Designing a nanobody against RaiA

The target was the ribosome-associated translation inhibitor RaiA from the Patescibacteria group.

Target sequence: MRNLKIQGINMEVTPAIDQHFREKLNVLDKYIDQSDESVECNARVSKETGRAGDMFKAEVSLHTAGKNFGAVAENADMYVAIDDVKEAVERKIISYKDKKRSIFKRGASKAKDLLRGFKKF

Starting nanobody, numbered sequentially along its chain: QVQLVESGGGLVQPGGSLRLSCAASGFAAYLDAMAWFRQAPGKEREGVSWLNTDDGSTTYVDSVKDRFTISRHNANNTVYLQMNMLKPEDTAIYYCAARLEYYSSGKRIVADYWGQGTQVTVSS

A model of the two together, with the target as the first chain:
């Protein structure tokens, strides 16, 4: 994964976390044009301490070919959260490629979701 | 949690311009969508403009098309609404909104966040 930056929020990015995240994100290289110099990937890990113990969050934002693919996952296990966020990003990339084949679903679905789903909380 | 704070509202004459800002703060490196809504007195809240963060595509309600421009500054998670050629009919409270889909312990969750709103008044 080119131009990968891994940051920690309220926790250290240990060598084990760094290696695990890089290994998982390298699996996504098969979806990326290796000649694209604009590729940029930002990854973040964070810890929130609560009454029931620690909760770990993983975030990924991947910019490639003028598109952004990102996800957030959380789990009581940091490594599971990293695995889950990689799977979520991969699913979005695959779904985007499928939506190029079905133009009618792409635009209408996103606009309708914004209109229908937004309520004052 | 994501928090949204709007700014840039005010009083302006017909034909004037304003730029609204919406800053996302908290733990939000990625958001699936950002949008502007507005609510005029006695009317229902309506969508004004949408920005999909995955492809950067934008959509506008017909009444503001070619007058309003939504944009995003990647460096600081800020979305803008440039409002030109303002009309009295644009008078409303303008709300920033954001959507995040995330996974928590294997469950898919969709969260919507709203700002507090900023007043825009177009009057002579």
């Amino acid at each position: 994964m080119r131009n990968l930056k891994i940051q920690g929020i309220n926790m250290e990015v240990t060598p084990a976390i760094d290696q695990h995240f890089r290994e998982k994100l390298n699996v996504l290289d098969k979806y990326i044009d290796q000649s694209d110099e604009s590729v940029e990937c930002n990854a973040r890990v964070s810890k929130e301490t609560g009454r029931a113990g620690d909760m770990f969050k993983a975030e990924v934002s991947l910019h490639t070919a003028g598109k952004n693919f990102g996800a957030v996952a959380e789990n009581a296990d940091m490594y599971v959260a990293i695995d889950d966020v990689k799977e979520a990003v991969e699913r979005k990339i695959i779904s985007y490629k499928d939506k190029k084949r079905s133009i009618f679903k792409r635009g209408a679905s996103k606009a309708k979701d914004l209109l229908r789903g937004f309520k004052k909380f | 949690q994501v928090q949204l704070v709007e700014s840039g509202g005010g009083l302006v004459q017909p034909g004037g311009s304003l730029r609204l800002s919406c800053a996302a703060s908290g733990f939000a490196a990625y958001l699936d969508a950002m949008a502007w809504f507005r609510q005029a007195p006695g009317k229902e809240r309506e969508g004004v403009s949408w920005l999909n963060t995955d492809d950067g595509s934008t959509t506008y309600v017909d009444s503001v098309k070619d007058r309003f421009t939504i944009s995003r500054h990647n460096a600081n998670n800020t979305v803008y609404l440039q409002m030109n050629m303002l009309k009295p009919e644009d008078t409303a409270i303008y709300y920033c909104a954001a959507r995040l889909e995330y996974y928590s312990s294997g469950k898919r969750i969709v969260a919507d966040y709203w700002g507090q709103g900023t007043q825009v008044t177009v009057s002579s």

All structures and effects on binding are a model's predictions, presumably reasonable but never measured.

1. With G106K in CDR3, the nanobody was predicted to bind about as well as before. Gly106 had only grazed the target's helical Asp84, whereas lysine formed a salt bridge with it, and the binder's Thr59 gained packing against the target's Ala111. The charge pair may have barely repaid the cost of immobilizing a flexible side chain. The starting design remained the running best.

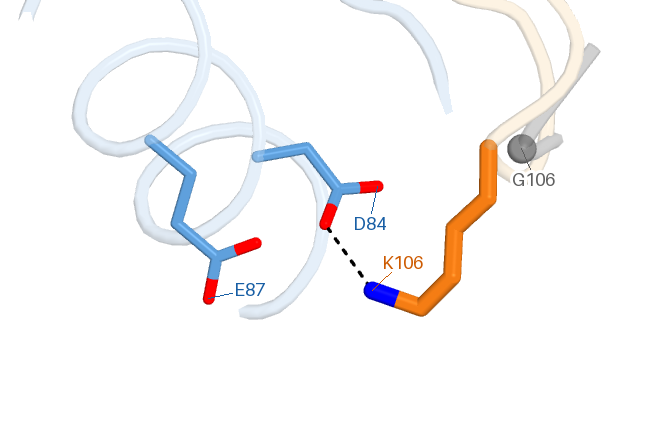
G106K near Asp84 and Glu87, with the old side chain gray, the new one orange and target residues blue. Each close-up shows one of several predicted models, with close polar atoms joined by dashes; the text follows the consensus of the predictions, so the two can differ.

2. Y103D, also in CDR3, was predicted to bind far worse and was dropped. Tyr103 had made backbone hydrogen bonds with the target's strand residues Val72 and Glu74, packed against Ala73, Ala88 and Arg91, and hydrogen-bonded to Arg91. The mutant could not be placed reliably. A small, charged aspartate probably could not replace a ring that spanned strand and helix.

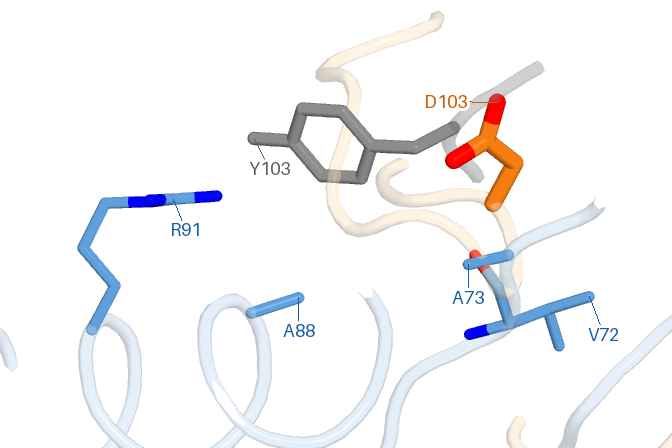
Y103D laid onto the earlier pose, with target Val72, Ala73, Ala88 and Arg91.

3. Y30R + Y113W was expected to hurt greatly and was not kept. In CDR1, Tyr30 had rested on the target's Gly70, while Tyr113 in CDR3 had only brushed Phe118 and Phe121. A glycine leaves a strand's backbone exposed, which may suit a flat ring better than arginine, but the mutant's position was uncertain and neither mutation could be singled out.

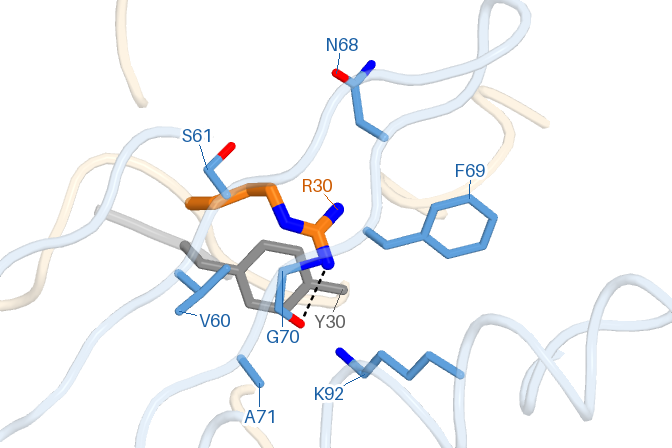
Y30R with target residues including Phe69, Gly70 and Lys92.

4. The design carrying D32G + W50F was predicted to bind far worse than the running best. Asp32 in CDR1 had formed a salt bridge with the target's Lys92, and Trp50 in CDR2 had packed against Leu114. Glycine removed the charge and phenylalanine offered less hydrophobic surface, so either could explain why no dependable binding arrangement emerged. Both were discarded.

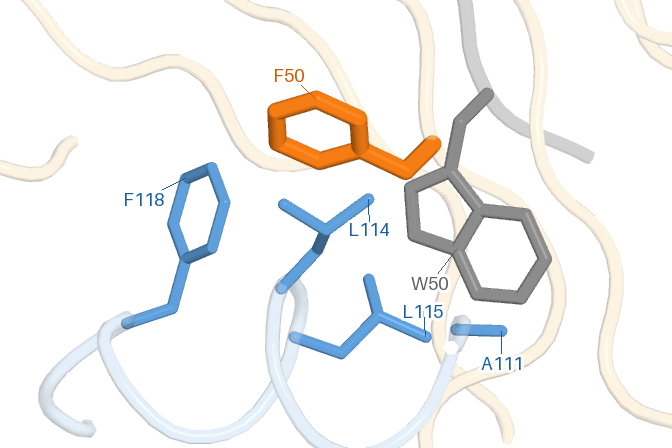
W50F with target Ala111, Leu114, Leu115 and Phe118.

5. Y30K + Y102N was expected to hurt binding severely and was set aside. It removed the ring that lay on the target's Gly70, along with a CDR3 ring that packed against Val72 and Glu74. The model could not settle on a complex. Lost aromatic cover over these strand residues was a plausible cause, though each mutation's share was unknown.

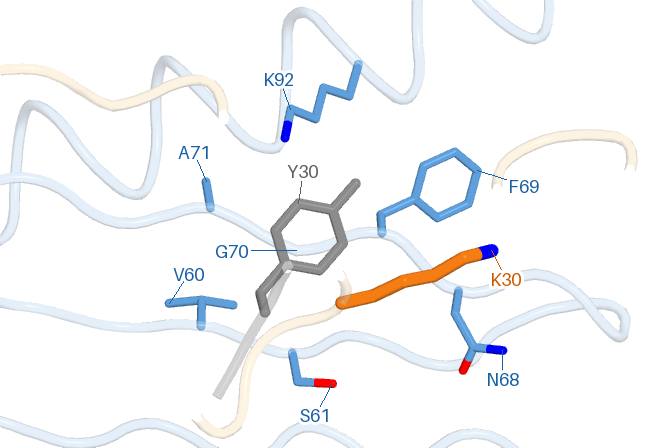
Y30K with target residues including Asn68, Gly70 and Lys92.

6. For Y30F + D55N, the prediction was worse binding, and the running best stood. Phenylalanine retained the ring that had packed on the target's Gly70 but lacked its hydroxyl. Asparagine neutralized Asp55 in CDR2, which had lightly touched the target's Lys67. Both changes were conservative, yet the docking became uncertain, and this pair could not show which mattered.

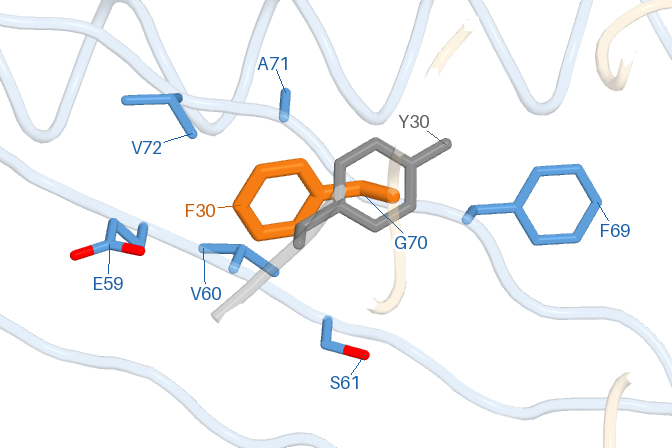
Y30F with target residues including Glu59, Gly70 and Val72.

7. Y30F alone was also predicted to bind worse and was rejected. Again there was no trustworthy placement, so removing the hydroxyl was enough to lower the prediction without D55N. Packing on the target's Gly70 did not explain this preference, since phenylalanine could in principle do the same. Position 30 apparently needed more than an aromatic ring.

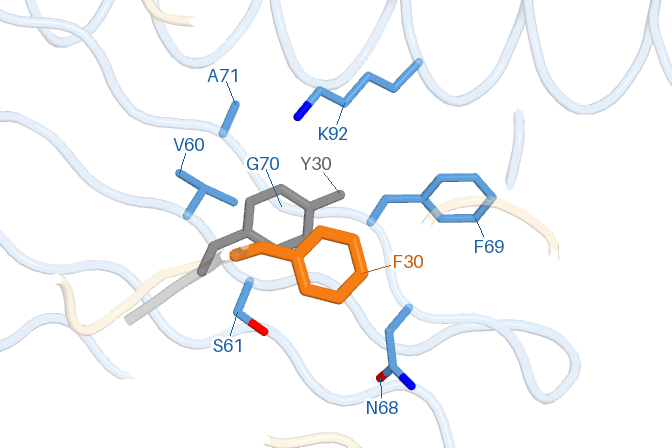
Y30F with target residues including Ser61, Phe69 and Gly70.

8. D32E + R99K was expected to hurt and was not carried forward. Asp32 had paired with the target's Lys92, while Arg99 in CDR3 had hydrogen-bonded to the backbone of Asp113 and packed on Phe118. Both charges were preserved, but the mutant's orientation was unresolved. Glutamate's extra length or the loss of arginine's flat guanidinium group might have spoiled the fit.

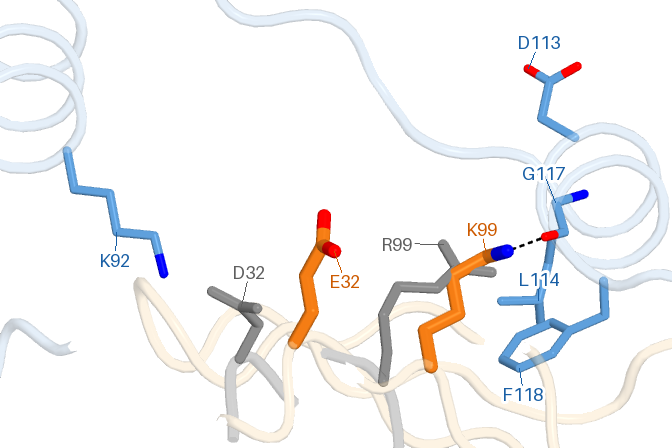
D32E + R99K with target Lys92, Asp113, Leu114, Gly117 and Phe118.

9. The CDR3 mutation D112S was predicted to bind worse, leaving the running best unchanged. Asp112 had packed against Phe118 and Phe121 in the target's C-terminal tail. Serine may have offered too little surface there, or the charge may have helped shape the binder's loop. With no reliable model of the complex, the cause stayed open.

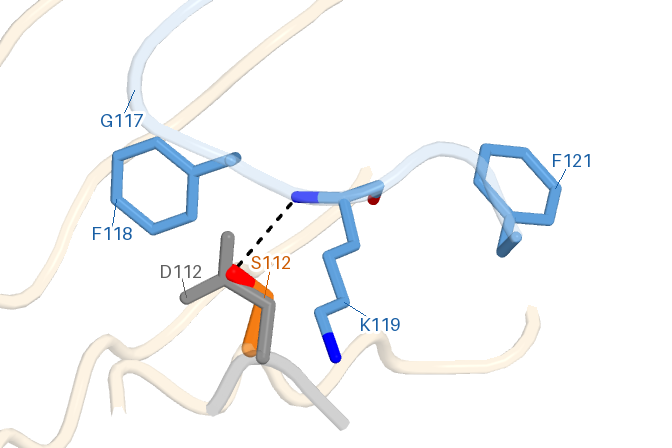
D112S with target Gly117, Phe118, Lys119 and Phe121.

10. G106N was expected to hurt and was dropped. It replaced the glycine at the edge of the target's Asp84 with a neutral amide, and the nanobody could no longer be positioned with confidence. Simple crowding seemed unlikely, because the larger lysine had been tolerated. The contacts did not explain the loss.

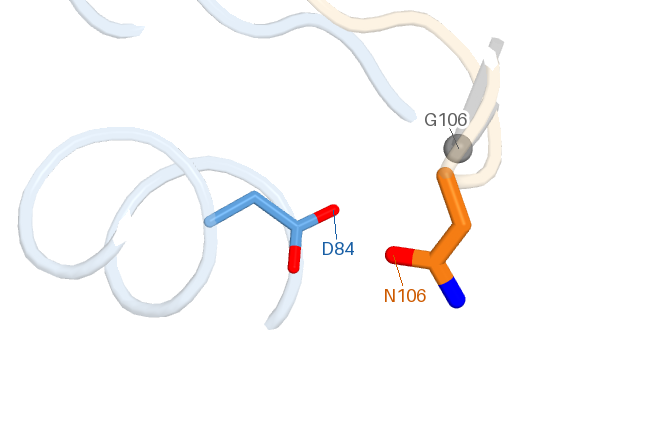
G106N beside target Asp84.

11. S104Y + G106S was predicted to bind better and became the running best. Tyr104 gave up serine's hydrogen bond to the target's Glu74 but kept the packing there and added Met55. Ser106 hydrogen-bonded to Asn75 and Asp84, also engaging Asp84 through the backbone. A broader ring and a small hydrogen-bond donor plausibly suited these sites, although neither was tested alone. The nanobody also shifted. Its Phe27 traded the target's Ile9 for Val72, Tyr30 gained packing on Glu59, and Asp54 gained a salt bridge with Lys99. Meanwhile, Ala29 lost its backbone bond to Glu59 and Leu100 left Val72.

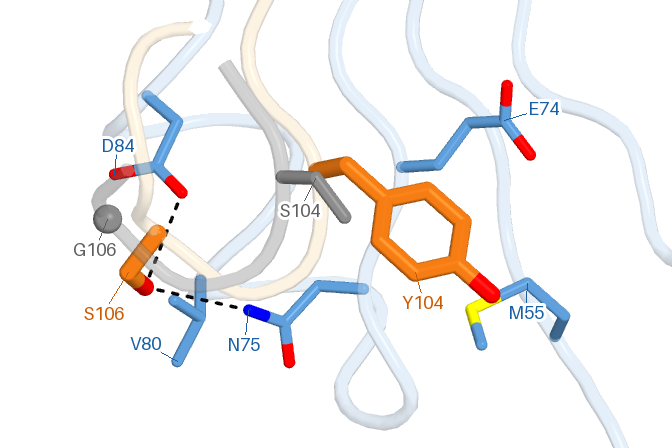
S104Y + G106S with target Met55, Glu74, Asn75, Val80 and Asp84.

12. Added to that design, A29R in CDR1 was expected to help and was carried forward. Ala29 had no persistent target contact in the shifted complex, and arginine brought a positive charge close to the target's Arg44. Like charges ordinarily repel, so this contact did not account for the gain. Arginines can stack against each other, but that explanation was only a possibility.

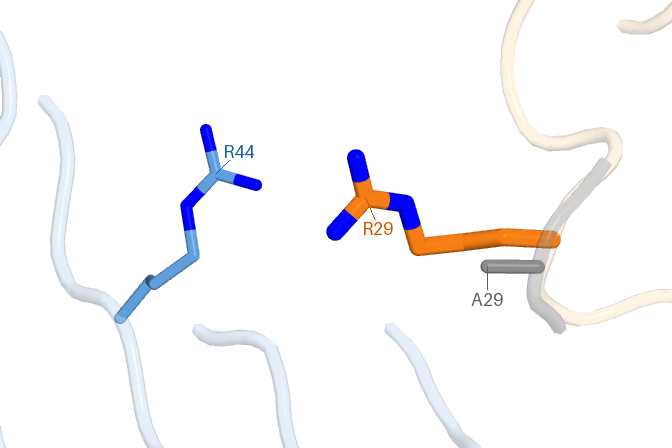
A29R beside target Arg44.

13. Y102H + Y103D was predicted to bind worse than the new running best and was discarded. His102 still packed on the target's Val72. Asp103 kept the backbone bonds to Val72 and Glu74 and formed a salt bridge with Arg91, but lost tyrosine's packing on Ala88. The binder's Glu101 lost its own bridge to Arg91, Asp54 lost its bridge to Lys99, and Ser106 lost its backbone bond to Asp84. As in design 2, aspartate seemed a poor substitute for the ring, though histidine may have contributed.

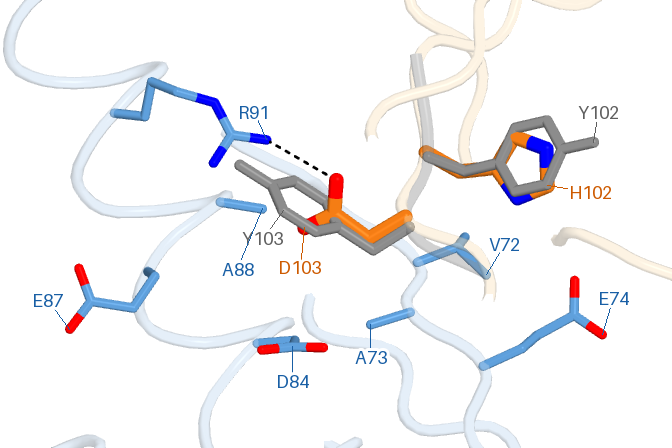
Y102H + Y103D with target residues including Val72, Glu74, Ala88 and Arg91.

14. With A28T + T53S, the design was predicted to bind better and took over as the running best. Ala28 in CDR1 had lacked a stable contact, whereas threonine packed on the target's Val72. Position 53 in CDR2 only skimmed Asn68 before and after. The binder's Phe27 left Val72, packed on Arg44 and Ser46, and made a backbone hydrogen bond to Arg44, while Tyr30 lost packing and a hydrogen bond with Glu59. Threonine's branched side chain may have helped reseat CDR1, but the two mutations were not separated.

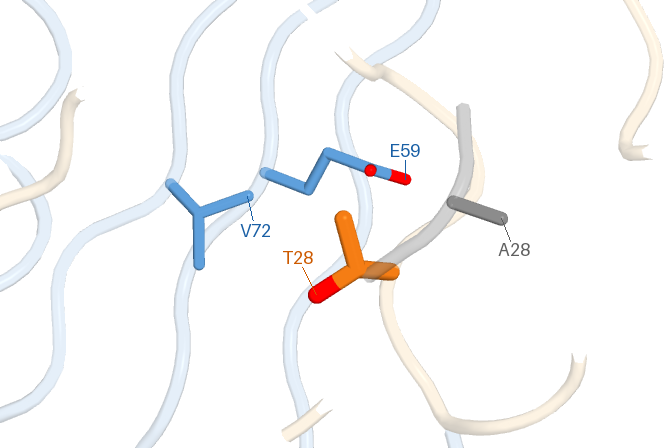
A28T with target Glu59 and Val72, the old binder laid onto the new pose.

15. D54Q + E101L was expected to hurt greatly and was not adopted. Asp54 in CDR2 had made a backbone hydrogen bond with the target's Asn68 and packed on Phe69 and Tyr96, but glutamine retained only Phe69. Glu101 in CDR3 had formed a salt bridge with Arg91 and held Lys92 through packing and a backbone bond, whereas leucine scarcely reached Lys92. The binder's Phe27 also lost its contacts with Arg44 and Ser46. Removing two acids beside a lysine- and arginine-rich helix was probably costly, though their separate effects were unknown.

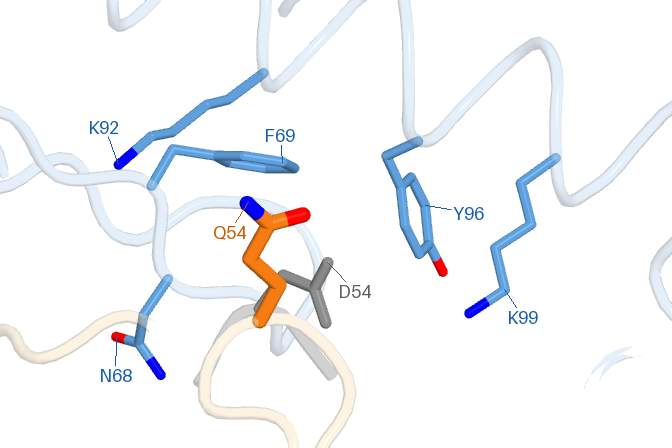
D54Q with target Asn68, Phe69, Lys92, Tyr96 and Lys99.

The best design overall was design 14, carrying A28T + A29R + T53S + S104Y + G106S. It was predicted to bind far better than the starting nanobody, with a confidently modelled interface.

Final sequence: QVQLVESGGGLVQPGGSLRLSCAASGFTRYLDAMAWFRQAPGKEREGVSWLNSDDGSTTYVDSVKDRFTISRHNANNTVYLQMNMLKPEDTAIYYCAARLEYYYSSKRIVADYWGQGTQVTVSS

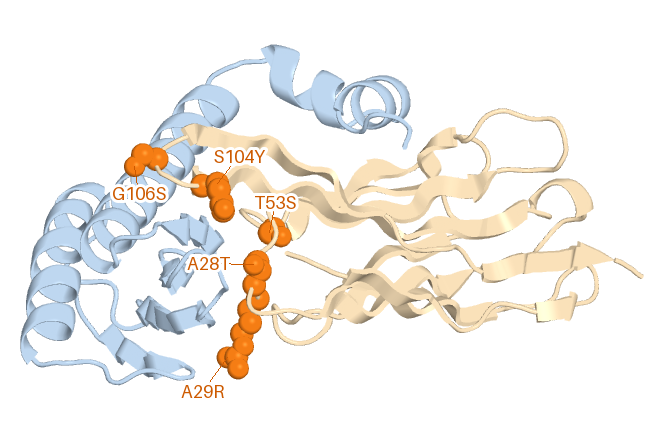
The final complex, with the target pale blue, the binder pale orange and the mutated side chains as orange spheres.

Against this target, the predictions favored a CDR3 whose backbone paired with Val72 and Glu74 through binder positions 103 and 105. They favored tyrosine at 103, reaching across to Ala88, and the combination of Tyr104 against Met55 with a small Ser106 bonding to Asn75 and Asp84. In CDR1, the preferred design laid Phe27 across the target's strands, Thr28 on Val72 and Tyr30 on Gly70, with Arg29 beside Arg44 despite their like charges.

The target's Arg91 and Lys92 were met by the acidic Glu101 and Asp32, while the binder's Asp54 bonded to the Asn68 backbone. Toward the target's C terminus, Trp50 covered Leu114, and the binder's Phe37, Arg99, Asp112 and Trp114 gathered around Phe118.

The clearest mutations to avoid, each predicted to hurt on its own, were Y103D, Y30F, D112S and G106N. Pairs that altered binder positions 32, 50, 54, 99, 101 or 102 also fared worse, though the blame could not be divided. A new salt bridge did not guarantee better predicted binding, and even conservative substitutions could disrupt the modelled fit.